The target is a LexA repressor DNA-binding domain-containing protein.

Target sequence: MDINYKIIDTQRIIDYITSFPKGVSVEEIIQNSGADKLRVYPALFELEQSGFLEVLKREELGAPIMVRKRIH

Starting nanobody, numbered sequentially along its chain: QVQLVESGGGLVQAGGSLRLSCAASRSDVTVLLMGWYRQAPGKQRELVADIQGSGRANYADSVKGRFTIARDNAKNTAYLQMNSLKPEDTAVYYCNAVVLLGRVLDLWGQGTQVTVSS

The predicted pose of the binder on its target:
């Protein structure tokens, strides 16, 4: 079985976000999702671009602080 | 291009059962999440159930014990078995899937009407 760490980490982040429909902090995702911390921000960017999540709060320089699954 | 193919739904008397299906139109995607949301007239769309790529399922409290979600990974298909249906379950049910096909895609179906008569 091939292991693709992008798939695994993206799945862990999705799973964590969907468990908390009101929203979660990026710090919680880093600490609790099981995803590699260096892959969290790139994965969140890709998930935002896909329409999966929306950013509820950002730092001054634009990095997300809180996110939740977008429901259309 | 990837689309979700939805089936099932319809009109059923209270206490009855329905089974919804949702399949990705391509077999070469990796499915990370599949599930259903529902929306009744005048209400916000709400999660009903989802199933993770790992096989772990989550359910809304209102459907626990009555609905079961399962997936067939070989067919990239999820099934929602809806038992003991109540008039309150009446809604349009939308399939949602998150897949990888080069990049992440968040796909939504067109919706299937479920009507439960008393």

All structures and binding outcomes here come from prediction rather than measurement.

## Design 1: binder Ser54

In the presence of p.Ser54Gln, predicted binding to the target is enhanced. Ser54, in CDR2, has no consistent contact, whereas glutamine grazes target Gln11 and Asp15. The longer reach may help, although such light contacts explain little. The mutation joins the parent sequence, the best design so far.

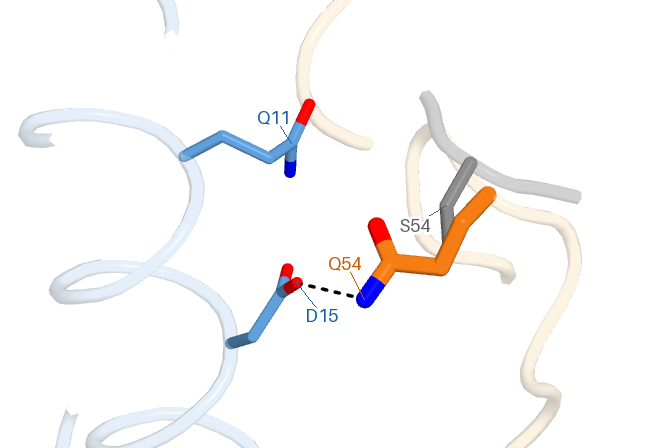
Binder p.Ser54Gln, with the old side chain gray, the new one orange, and target Gln11 and Asp15 blue. In every panel, a dashed line is a polar contact in that particular model; the discussion ignores those that don't recur across predictions.

## Design 2: binder Gly102

With p.Gly102Pro, the predicted affinity of the parent sequence is retained. Both residues hydrogen-bond to target Lys6 through the CDR3 backbone, so the rigid proline ring seems tolerated without adding anything. Glycine stays.

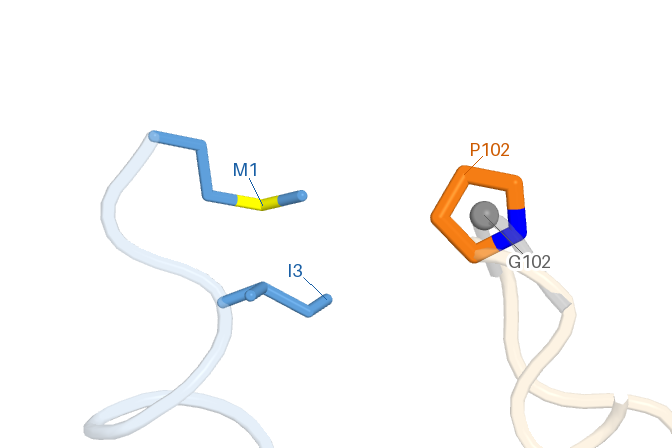
Binder p.Gly102Pro with target Met1 and Ile3.

## Design 3: binder Arg103

In terms of binding, p.Arg103Glu is expected to leave the nanobody on par with the parent sequence. Either side chain at this CDR3 position only brushes target Glu46, probably too loosely for the charge reversal to matter. Arginine stays.

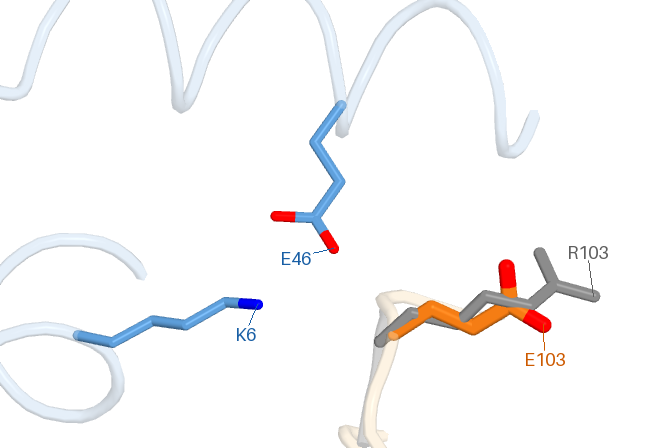
Binder p.Arg103Glu with target Lys6 and Glu46.

## Design 4: binder Asp106

For the p.Asp106Asn variant, modelled binding is no different. Asp106, in CDR3, rests against target Gly51 and Phe52, while the neutral amide lies against target Ser50 and hydrogen-bonds to the Gly51 backbone. Elsewhere, gains and losses may cancel: for example, target Lys69 gains a salt bridge with binder Asp50 but loses contact with binder Tyr37. Aspartate stays.

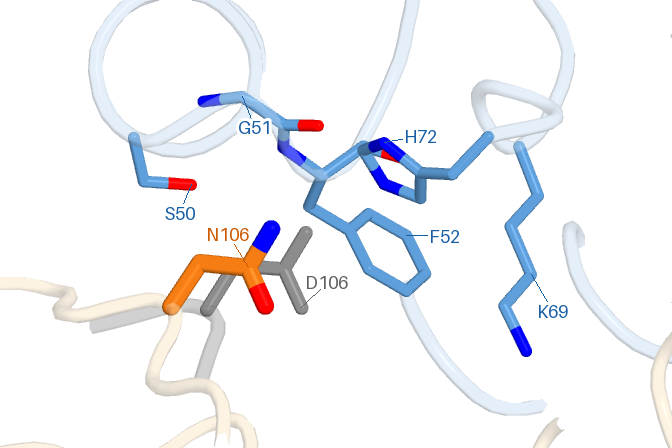
Binder p.Asp106Asn with target Ser50, Gly51, Phe52, Lys69 and His72.

## Design 5: binder Gly53

The p.Gly53Tyr variant is predicted to bind more weakly than the parent sequence. Tyrosine presses on target Gln11, which the CDR2 glycine only skims. However, binder Leu32 loses its backbone hydrogen bond to that glutamine, and binder Leu33 and Tyr37 part from target Thr18 and Lys69, respectively. The bulky ring may displace its neighbors, and it is dropped.

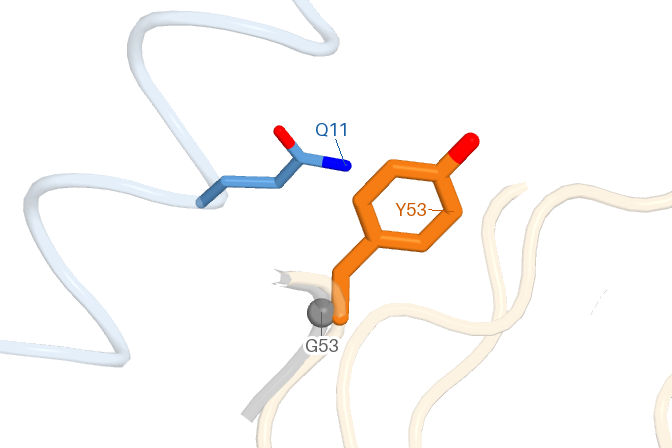
Binder p.Gly53Tyr with target Gln11.

## Design 6: binder Asn96

In the presence of p.Asn96Thr, predicted binding is greatly diminished. Asn96, at the base of CDR3, hydrogen-bonds to target Lys69. The shorter, branched threonine may be unable to reach the lysine, but the variant cannot be placed reliably on the target, so its contacts are unknown. Asparagine stays.

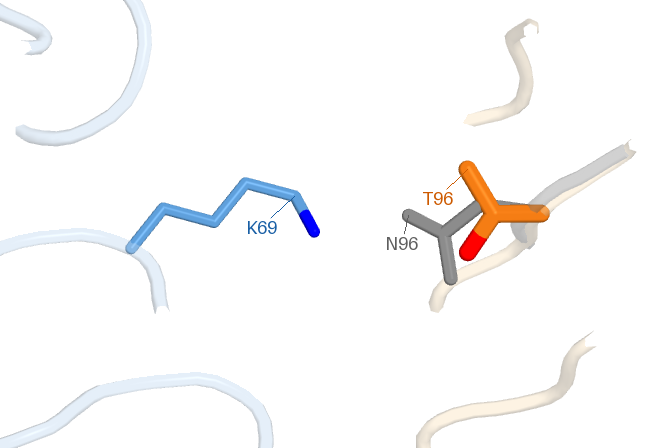
Binder p.Asn96Thr laid onto the earlier design's pose, with target Lys69.

## Design 7: binder Gly102

With p.Gly102Ser, computed affinity matches that of the parent sequence. The CDR3 backbone hydrogen bond to target Lys6 gives way to a glancing contact, suggesting that this bond contributes little. Glycine stays.

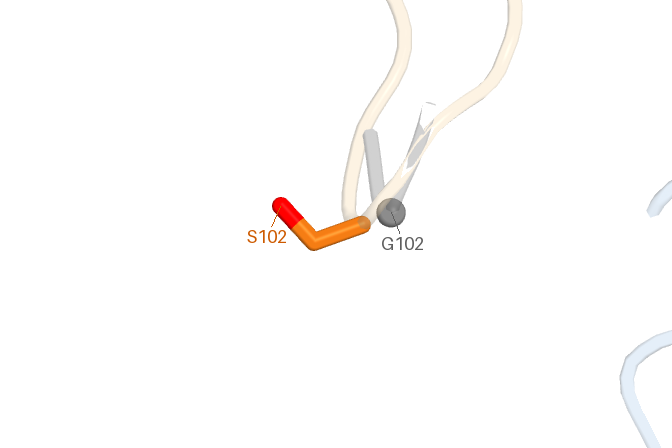
Binder p.Gly102Ser, with no target residue near enough to draw.

## Design 8: binder Gln54

In predicted binding, p.Gln54Lys puts the nanobody level with the parent sequence. Lysine keeps the faint contact with target Asp15 but not Gln11, and its CDR2 neighbor Gln52 gains a hydrogen bond to target Ser19. A long polar side chain seems sufficient, with no extra benefit from positive charge. Glutamine stays.

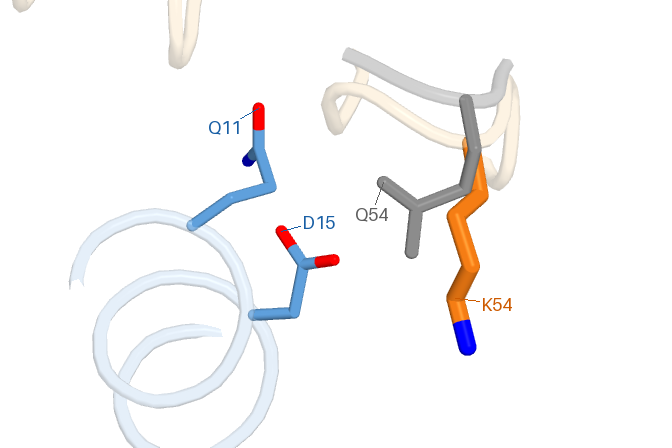
Binder p.Gln54Lys with target Gln11 and Asp15.

## Design 9: binder Leu33

For the p.Leu33Gly variant, modelled binding is better. Leu33, in CDR1, sits against target Ile14 and Thr18, whereas glycine makes no lasting contact. The backbone hydrogen bond to target Gln11 passes from binder Leu32 to Val31, while binder Gln52 and Val104 lose hydrogen bonds to target Thr18 and Glu46, respectively. Glycine may let the loop settle differently, but the contacts alone do not explain the gain. The mutation is carried forward.

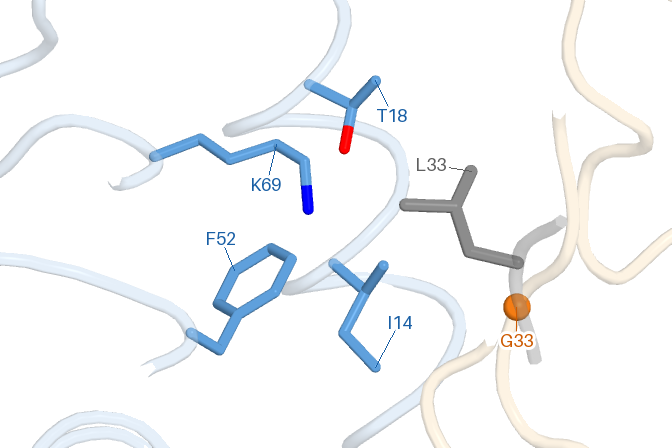
Binder p.Leu33Gly with target Ile14, Thr18, Phe52 and Lys69.

## Design 10: binder Gln52

The p.Gln52Arg variant is expected to bind more strongly than the parent sequence. Like glutamine at this CDR2 position, arginine lies against target Asp15 and hydrogen-bonds to target Ser19, but it adds a hydrogen bond to the Asp15 backbone. Its length and positively charged, hydrogen-donating tip plausibly suit this acidic spot on the helix. The mutation is kept.

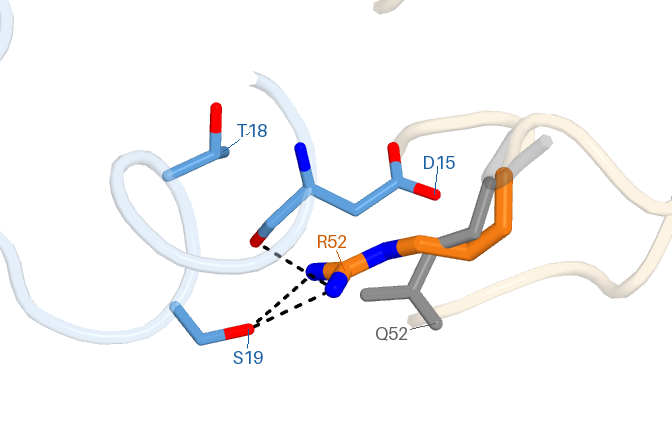
Binder p.Gln52Arg with target Asp15, Thr18 and Ser19.

## Design 11: binder Leu100

In the presence of p.Leu100His, computed binding is diminished. Both side chains reach from CDR3 to target Ile7, but the flat, polar imidazole is probably a poorer partner for an aliphatic surface. Leucine stays.

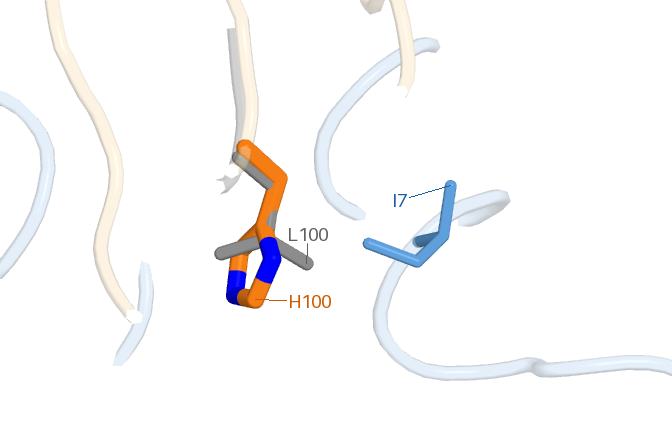
Binder p.Leu100His with target Ile7.

## Design 12: binder Leu100

With p.Leu100Tyr, predicted affinity falls below that of the parent sequence. Tyrosine retains contact with target Ile7 and also reaches Ile3. Binder Leu32, Arg45 and Val104 gain hydrogen bonds, but binder Val31 loses its bond to target Gln11, and some packing against target Gln11 and Ser50 disappears. As with histidine, a ring may fit less well than leucine, which stays.

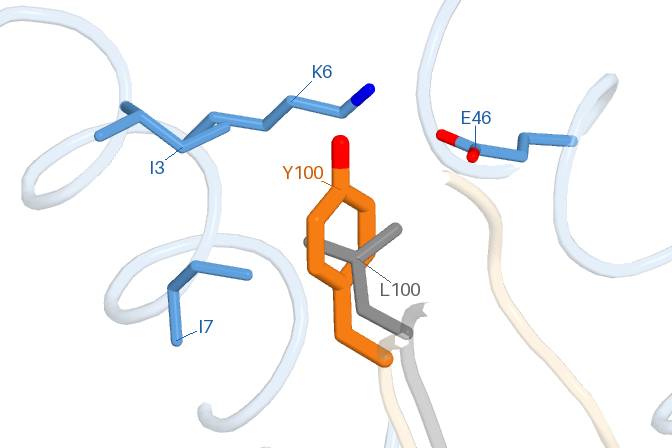
Binder p.Leu100Tyr with target Ile3, Lys6, Ile7 and Glu46.

## Design 13: binder Asp106

In terms of predicted binding, p.Asp106Ser makes the nanobody far inferior to the parent sequence. Aspartate nestles against target Ser50, Gly51 and Phe52. With serine, the binder adopts another pose, in which this residue merely grazes target Ser19. The small, neutral side chain apparently cannot sustain the original arrangement and is dropped.

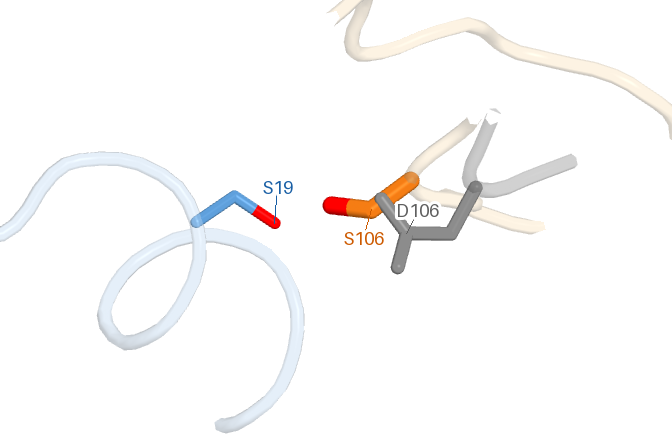
Binder p.Asp106Ser with target Ser19, the old binder laid onto the new pose.

## Design 14: binder Leu105

For the p.Leu105Val variant, modelled binding is worse. Either CDR3 residue only skims target Ser50, but binder Asp106 now loses contact with that serine, and binder Val31 loses its backbone hydrogen bond to target Gln11. Valine branches close to the backbone and may act indirectly by reshaping the loop. Leucine stays.

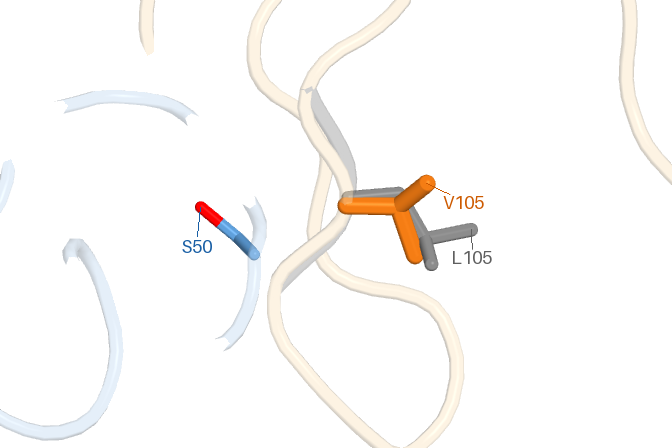
Binder p.Leu105Val with target Ser50.

## Design 15: binder Asp106

The p.Asp106Asn variant is predicted to bind far more weakly than the current parent sequence. The pose changes, and asparagine hydrogen-bonds to target Ser19 instead of resting on Ser50, Gly51 and Phe52. The same mutation is neutral in Design 4, so p.Leu33Gly/p.Gln52Arg seems to increase reliance on aspartate, although neither mutation can be singled out. Aspartate stays.

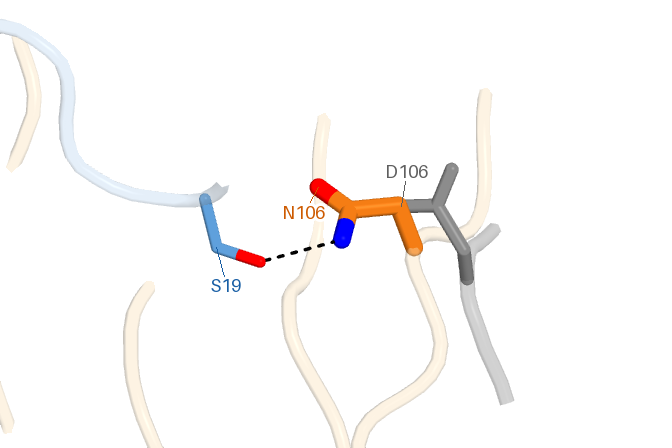
Binder p.Asp106Asn with target Ser19, the old binder laid onto the new pose.

## Design 16: binder Val31

In the presence of p.Val31Glu, predicted binding is unaffected. This CDR1 position keeps its hydrogen bond to target Gln11, although binder Leu32 loses contact with target Ile14. The bond uses the binder's backbone, which probably explains the tolerance. Valine stays.

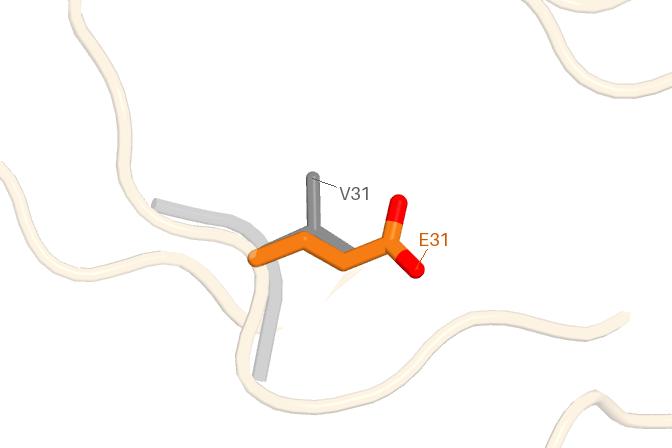
Binder p.Val31Glu, with no target residue near enough to draw.

## The resulting binder

The best design overall is Design 10, p.Leu33Gly/p.Gln52Arg/p.Ser54Gln. Its interface is modelled confidently, and it is predicted to bind far better than the starting nanobody.

Final sequence: QVQLVESGGGLVQAGGSLRLSCAASRSDVTVLGMGWYRQAPGKQRELVADIRGQGRANYADSVKGRFTIARDNAKNTAYLQMNSLKPEDTAVYYCNAVVLLGRVLDLWGQGTQVTVSS

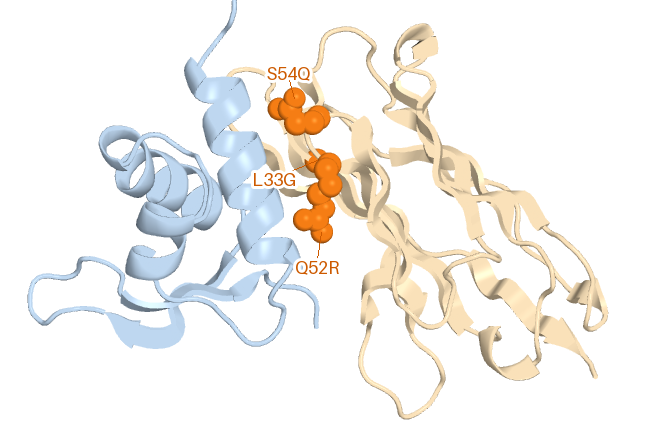
The final complex, with the target pale blue, the binder pale orange and the mutated side chains as orange spheres.

## What the target wants

Along the target helix from Ile7 to Ser19, the predictions favor aliphatic packing beside polar contacts. Binder Leu32, Val98 and Leu100 together cover target Ile7 and Ile14, while the CDR1 backbone hydrogen-bonds to target Gln11. The preferred binder has Arg52 facing target Asp15 and Ser19, a long polar side chain at position 54, and glycine at 33 and 53.

Elsewhere, the predictions favor the amide of binder Asn96 for target Lys69, and the carboxylate of binder Asp106 beside target Ser50 to Phe52. Binder Val104 against target Glu46 and Ser50, and framework Tyr37, Arg45 and Trp108 against the target's C-terminus, extend the interface but remain untested.

The predictions argue most strongly against threonine at binder position 96 and, in the final background, serine or asparagine at 106. They also disfavor tyrosine at 53, histidine or tyrosine at 100, and valine at 105, whereas positions 31, 102 and 103 tolerate the mutations tried.